The target was the tape measure protein from Bertelyvirus, or possibly one domain of it.

Target sequence: MLSRQTRTQHIVLVTVDPAKFTPEFMEEFRAHFFDYETIEEHIEHLGSLYGRGVIEGFPHEFIEGYGVAKEMGISFKTLVEQTELLYDYEEVEIRP

Starting minibinder sequence: MIEGLRRARAQGYDFSDVREDDLRVFPDPEGAYLKIGDVTLFAKNYDPRSEADRRAILAELRAR

Modelled complex:
Amino acid sequence: MLSRQTRTQHIVLVTVDPAKFTPEFMEEFRAHFFDYETIEEHIEHLGSLYGRGVIEGFPHEFIEGYGVAKEMGISFKTLVEQTELLYDYEEVEIRP
Amino acid sequence: MIEGLRRARAQGYDFSDVREDDLRVFPDPEGAYLKIGDVTLFAKNYDPRSEADRRAILAELRAR
Repeated sequence: MLSRQTRTQHIVLVTVDPAKFTPEFMEEFRAHFFDYETIEEHIEHLGSLYGRGVIEGFPHEFIEGYGVAKEMGISFKTLVEQTELLYDYEEVEIRP
Repeated sequence: MIEGLRRARAQGYDFSDVREDDLRVFPDPEGAYLKIGDVTLFAKNYDPRSEADRRAILAELRAR
């Protein structure tokens, strides 16, 4: 059997309208979903969902906790999607 | 999920004709993301290995 490791990188530009992340929105989201204090935490979360393929990034897409992406100013752009073979990992295992 | 489903319906998304094959599940350490067309919901207590949970979700989606 032959095994190899691969690494996939996703670099995603996540855009939001900060005016839509009102104190009321931030408090309600913390009460029902995750304890996010900053808009950057929301950006990180959204980027993860997009990179994992959970959300597709269409403007009309409904995302739990946010509603319709377009109405929150939420959009995504893939900057890098790249997979590489970790060949050096196999050579390192041979070294004592 | 229940509140997100109500909000999605208020925005015009319809789930009355959803089939079992239309539901995609993405496991998460805190539950699962449930994707139906252009709607993504988070189910905090959903067990992706539970057929009972899957049936309950489909029933909830089909409810009016």

All structures and outcomes here were computed rather than measured, and real binding may differ.

## Variant 1: positions 35 and 38

The binder substitutions K to Q at position 35 and D to G at position 38 had an unfavorable predicted effect on binding.

K35, on the binder's second strand, had formed salt bridges with target E56 and E61. Glutamine still lay against E56 and hydrogen-bonded to the target's V54 backbone, but had no charge to offer. In the nearby binder loop, glycine kept the backbone hydrogen bonding to target F62 but gave up D38's side-chain contact with target H60. Either loss may have outweighed removing a negative charge near E56. The starting sequence remained the working design.

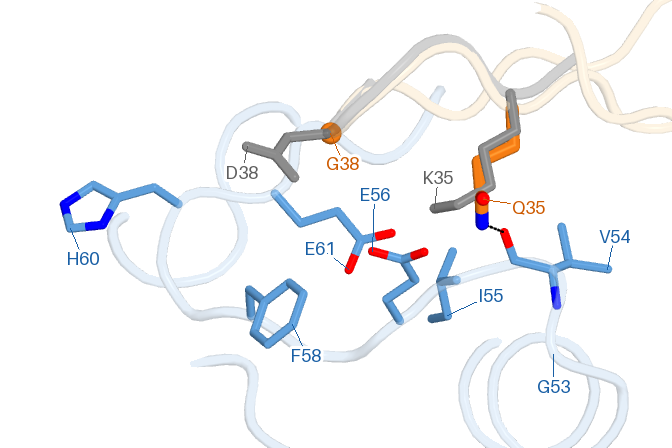
K to Q at position 35 and D to G at position 38, with old side chains in gray, new ones in orange, and target residues including V54, E56, H60 and E61 in blue. These views use one predicted model apiece and draw its polar contacts as dashes; a bond that most other predictions lack is treated as absent in the text.

## Variant 2: positions 8 and 39

Changing A to M at position 8 and V to Y at position 39 was predicted to weaken affinity greatly.

A8, in the binder's first helix, and V39, on its third strand, had both rested against target F62. The variant could not be placed reliably on the target, so its contacts were unknown. Enlarging two side chains around the same aromatic ring may have overcrowded it. Neither substitution was kept.

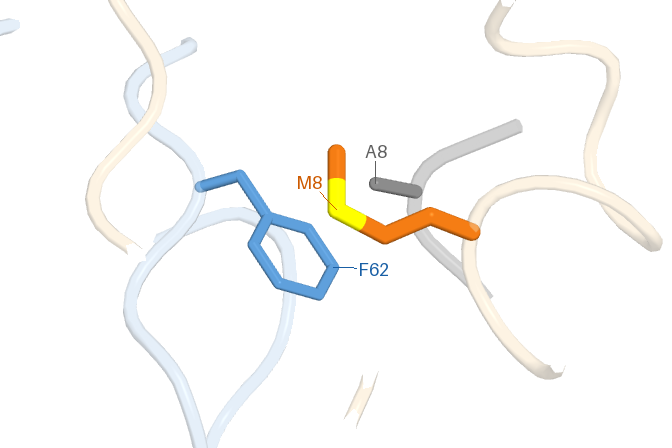
A to M at position 8, beside target F62.

## Variant 3: position 8

If A to S at position 8 were made alone, binding would be expected to suffer badly.

No dependable bound structure emerged. Serine adds only a hydroxyl to alanine, but a polar group is costly to bury against a ring like target F62 without a hydrogen-bonding partner. Serine is also less favorable in a helix, and either property could have mattered. The working design kept A8.

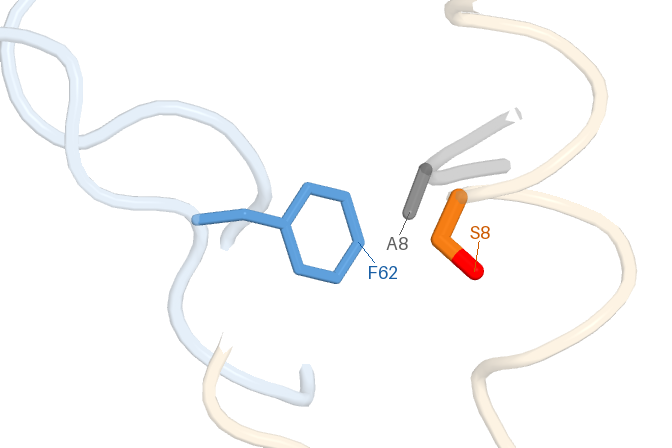
A to S at position 8, beside target F62.

## Variant 4: position 8

For A to G at position 8, the computed effect on binding was strongly unfavorable.

Glycine removed the methyl group that had touched target F62, and the binder's placement became uncertain. Crowding could not explain a failure with a smaller residue. Together with the serine result, this suggested that alanine supplied a useful nonpolar contact, steadied the helix, or both. The substitution was dropped.

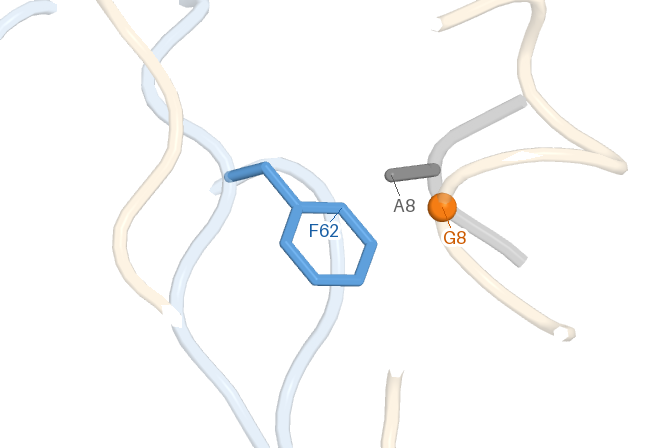
A to G at position 8, beside target F62.

## Variant 5: positions 4 and 41

The pairing of G to H at position 4 with L to D at position 41 lowered predicted affinity sharply.

The backbone of G4, in the binder's first helix, had hydrogen-bonded to target E64, while L41, on the third strand, had lain against target F62 and E64. The variant gave no trustworthy complex. Histidine may have been too bulky for so close an approach, and aspartate would have replaced a hydrophobic contact with a negative charge beside a glutamate. Their effects could not be separated, and both were discarded.

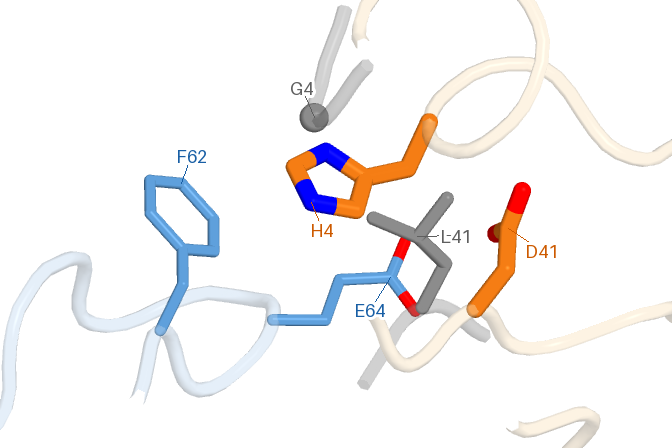
G to H at position 4 and L to D at position 41, with target F62 and E64.

## Variant 6: positions 26 and 42

With F to L at position 26 and F to Y at position 42, the model suggested that binding would be compromised.

F26, on the binder's first strand, had covered target G53 and V54. A flat ring suits such a patch because glycine leaves the backbone exposed, and branched leucine may have covered it less well. F42, on the third strand, had touched target F34 and hydrogen-bonded through its backbone to target E64. With no reliable placement, the role of the added hydroxyl was unclear. Both phenylalanines stayed.

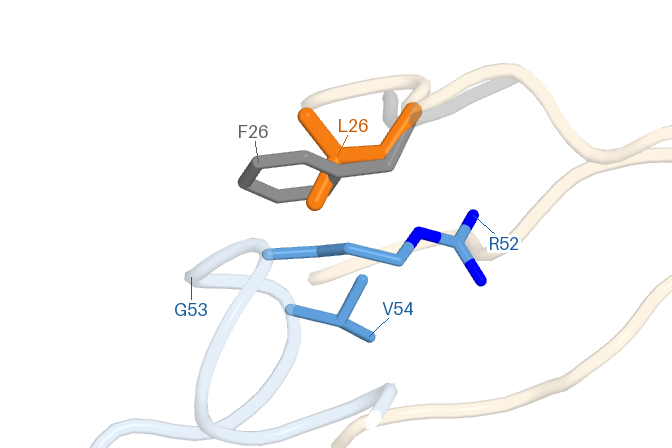
F to L at position 26, near target R52, G53 and V54.

## Variant 7: positions 26 and 40

The modelled effect of F to Q at position 26 and T to W at position 40 was very unfavorable for binding.

Glutamine put a polar side chain where the ring had met target G53 and V54. T40, on the binder's third strand, had touched target I55, hydrogen-bonded to the V54 backbone, and paired backbone to backbone with target F62 and E64. The prediction did not settle on a complex. Tryptophan may have been too large to let those backbones meet, though losing F26 could also have been responsible. Neither change was retained.

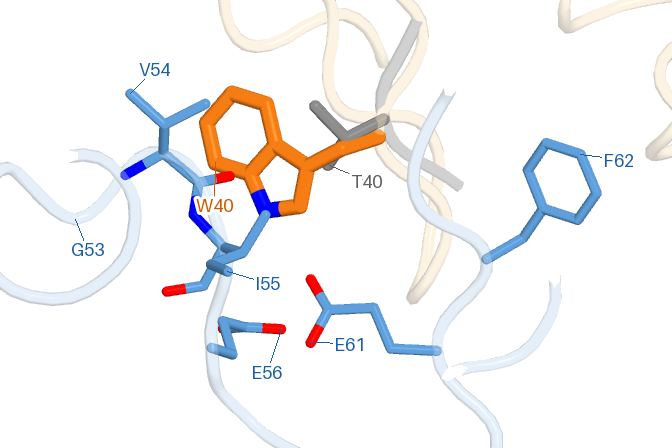
T to W at position 40, laid onto the earlier design's pose near target V54, I55, E56 and F62.

## Variant 8: positions 1 and 33

Substituting M to H at position 1 and Y to V at position 33 was expected to weaken affinity considerably.

M1, at the binder's N-terminus, had only grazed target E64. Y33, on the second strand, had reached target L49 and V54 and hydrogen-bonded to target H45. Valine has neither that reach nor a hydroxyl, which made it the likelier cause, though this was not isolated and the bound arrangement was uncertain. The working design was unchanged.

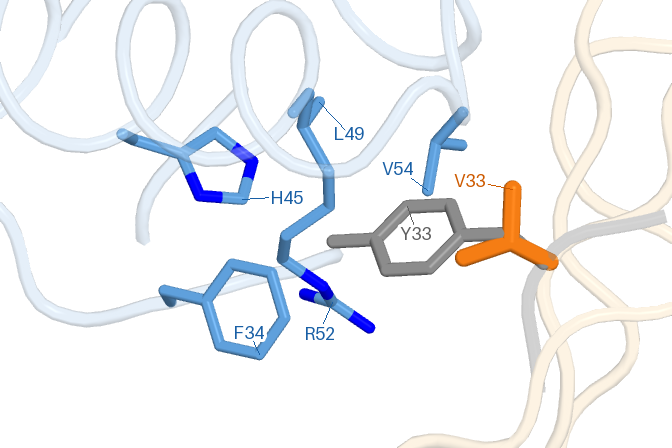
Y to V at position 33, laid onto the earlier design's pose near target H45, L49 and V54.

## Variant 9: position 57

If I to V at position 57 were made, binding would probably be much improved, according to the prediction.

This position, in the binder's second helix, had no consistent target contact before or after. Elsewhere, binder E3 gained contact with target H32 and F33, and binder R7 moved from target F62 to F33. The hydrogen bonds from binder G4 to target E64 and from binder Y13 to the target's H60 backbone disappeared.

Removing a methyl group may have adjusted the binder's internal packing. The contacts did not explain the gain, however, since variant 1 had acquired the same contacts with H32 and F33. This variant became the working design.

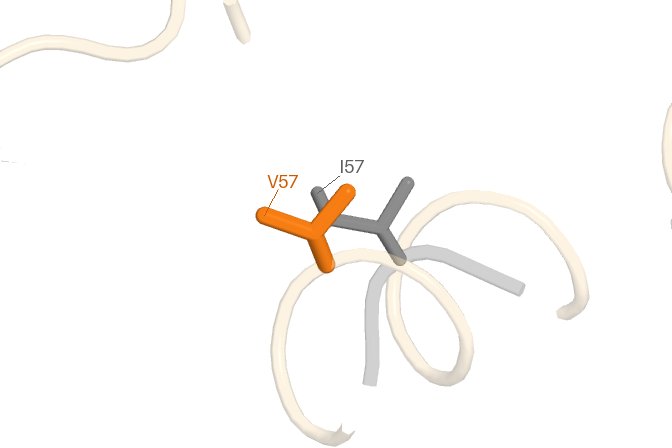
I to V at position 57, with no target residue close enough to be drawn.

## Variant 10: positions 8 and 13

Together, A to F at position 8 and Y to E at position 13 had a severely unfavorable computed effect on binding.

Both A8 and Y13, in the loop after the binder's first helix, had touched target F62. The variant had no credible placement. Phenylalanine may not have fitted the space alanine occupied, while glutamate exchanged an aromatic contact for a negative charge facing an acidic target loop. Both were set aside.

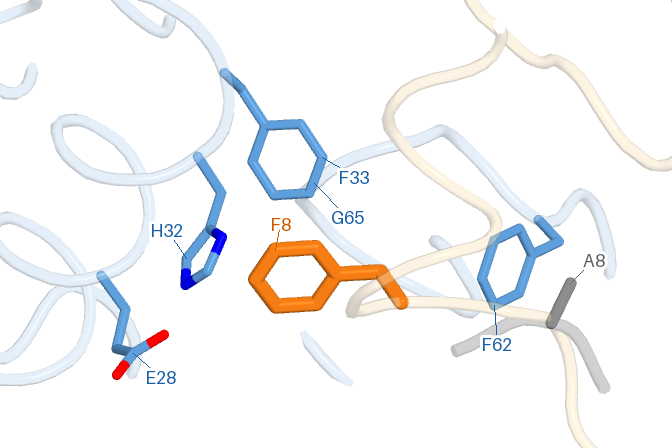
A to F at position 8, laid onto the earlier design's pose near target H32, F33 and F62.

## Variant 11: positions 8 and 35

The combination of A to R at position 8 and K to S at position 35 cut predicted affinity steeply.

Arginine brought bulk and charge to the small nonpolar contact with target F62. In the working design, K35 lay along target E56, formed a salt bridge with E61 and hydrogen-bonded to the V54 backbone. Serine is uncharged and was probably too short to do the same. The complex was too uncertain to show which change mattered, and neither was carried forward.

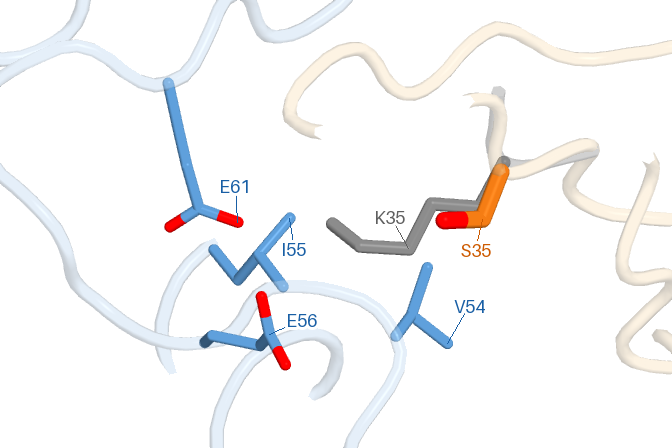
K to S at position 35, laid onto the earlier design's pose near target V54, E56 and E61.

## Variant 12: positions 38 and 42

If D to L at position 38 and F to Y at position 42 were made, predicted binding would be essentially untouched.

Leucine lost D38's hydrogen bond to target H60, but lay against target F58 and H60, removed the like charge near E56, and preserved the backbone bonding to F62. Tyrosine kept F42's contacts and also leaned on target E64. The contact shifts seen in variant 9 were reversed.

Gains and losses may have balanced. The apparent tolerance of Y42 also pointed toward leucine at position 26 as the trouble in variant 6, without proving it. The working design kept D38 and F42.

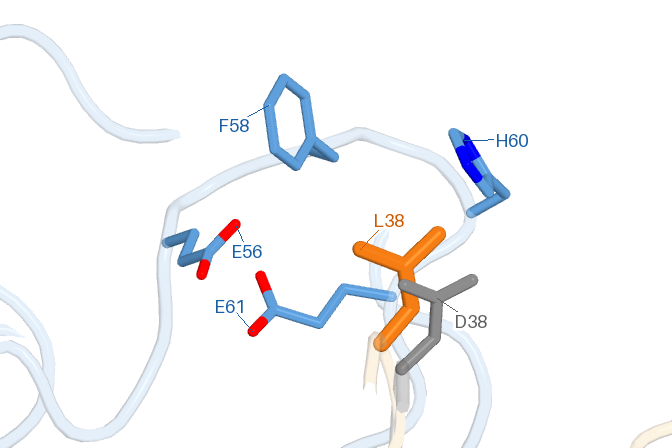
D to L at position 38, near target E56, F58, H60 and E61.

## Variant 13: positions 35 and 40

For K to R at position 35 and T to V at position 40, the predicted effect on binding was favorable.

Arginine kept lysine's contacts and formed a salt bridge with target E56 as well as E61. Its broad guanidinium group is well suited to engaging neighboring carboxylates. Binder R24 also paired with E56, and binder D38 no longer sat close to that charge.

Valine, similar in shape to threonine but nonpolar, preserved the backbone pairing with target F62 and E64 while its side-chain contact shifted from I55 to V54. Better charge pairing and a more hydrophobic contact could each have helped. Both substitutions entered the working design.

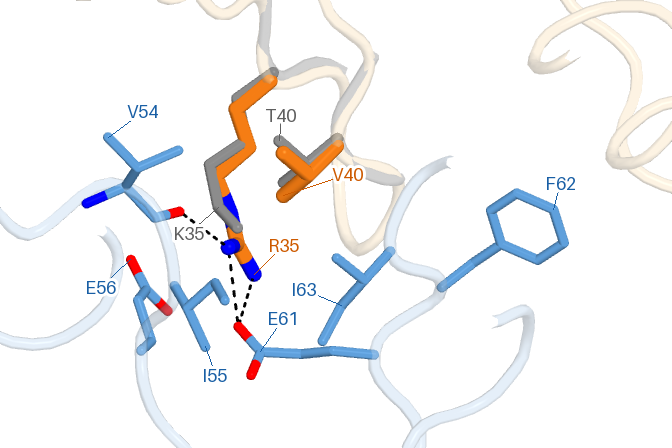
K to R at position 35 and T to V at position 40, near target V54, I55, E56, E61 and F62.

## Variant 14: position 4

On its own, G to S at position 4 weakened modelled affinity.

G4 had only brushed target F33, F62 and E64. Serine pressed against E64 and hydrogen-bonded to it and to the target's G65 backbone, while binder F42 also gained contact with E64. These added contacts did not account for the decline. Possibly even a small side chain hindered the helix's approach, or the new bonds did not repay the cost of displacing water. G4 was retained.

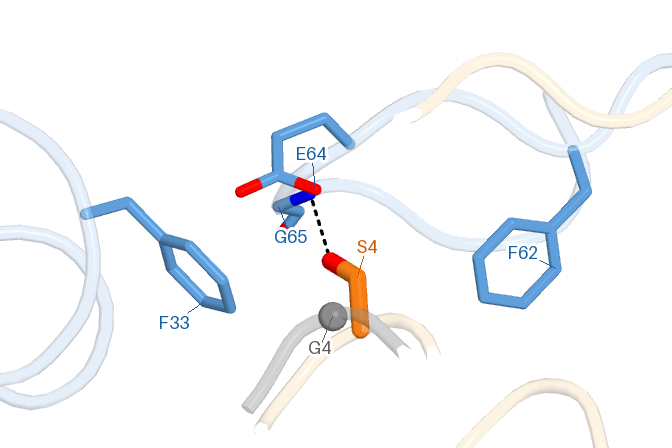
G to S at position 4, near target F33, F62, E64 and G65.

## Variant 15: positions 13 and 23

With Y to F at position 13 and L to I at position 23, binding would be expected to improve.

Phenylalanine maintained the contact with target F62. The tyrosine's hydrogen bond to the target's H60 backbone was already absent from the working design, so removing the hydroxyl may have cost little. Position 23, in a binder loop, made no lasting target contact with either residue. The only new interaction put binder E3 near the like charge of target E28, so the contacts left the gain unexplained. Both substitutions joined the working design.

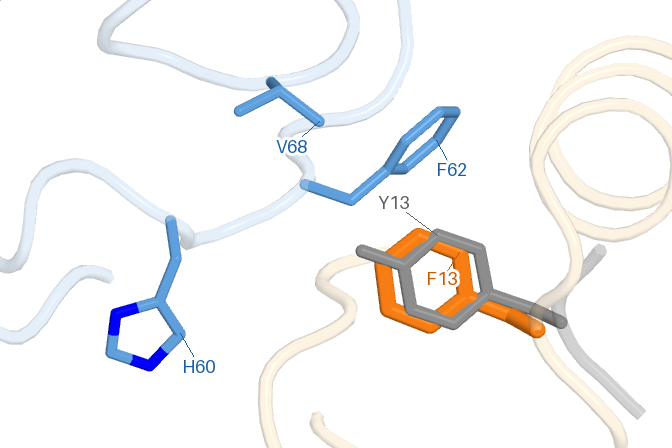
Y to F at position 13, near target H60, F62 and V68.

## Variant 16: positions 7 and 26

The computed effect of R to L at position 7 and F to L at position 26 was highly unfavorable for binding.

R7, in the binder's first helix, had formed a salt bridge with target E28 and lain against target F33. Leucine did neither and only skimmed target F62. L26 still reached target V54 but no longer covered G53. Binder V40 shifted from V54 to I55, and binder E3 was no longer near E28. The lost salt bridge and the lost ring were both plausible causes, and neither substitution was kept.

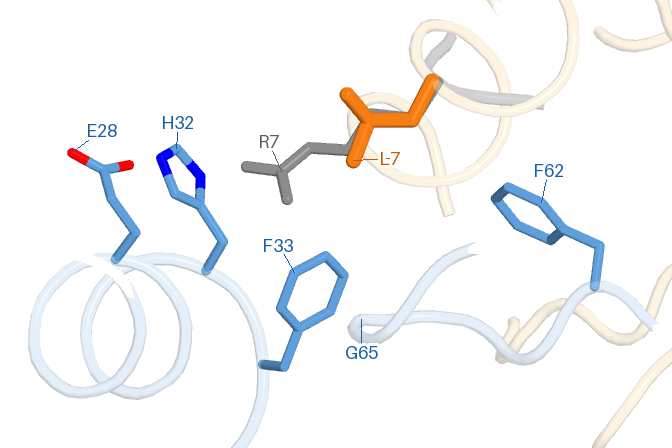
R to L at position 7, near target E28, H32, F33 and F62.

## What the predictions favored

The best design overall was variant 15, with much stronger predicted binding than the start and a confidently modelled interface. It carried Y to F at position 13, L to I at position 23, K to R at position 35, T to V at position 40 and I to V at position 57.

Final sequence: MIEGLRRARAQGFDFSDVREDDIRVFPDPEGAYLRIGDVVLFAKNYDPRSEADRRAVLAELRAR

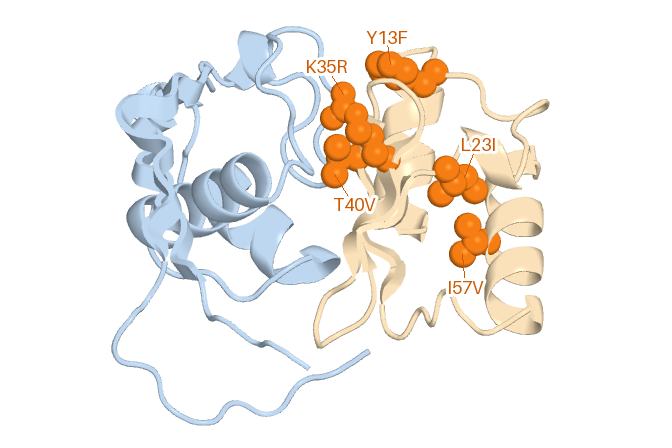
The whole final complex, with the target in pale blue, the binder in pale orange and the side chains that differ from the start as orange spheres.

The predictions favored a binder that paired its backbone with target F62 and E64 through positions 38, 40 and 42, and surrounded the F62 ring with nonpolar side chains: A8, F13 and V39. Position 8 appeared especially restrictive, since both serine and glycine were sharply disfavored there. Compact V40 and aromatic F26 and Y33 covered the target's V54 region, and F42 met target F34.

Positive binder residues suited the target's acidic ones, with R7 facing E28, R35 facing E56 and E61, and R24 facing E56. Binder D28 supplied the opposite pairing with target R52. Valine was favored at position 57, away from the interface, for reasons the contacts did not reveal.

The predictions argued against replacing A8 or G4. Less directly, because the changes came in pairs, they also argued against removing the rings at positions 13, 26 and 33, losing the positive charge at 7 or 35, adding bulk at 39 or 40, or placing an acid at 41.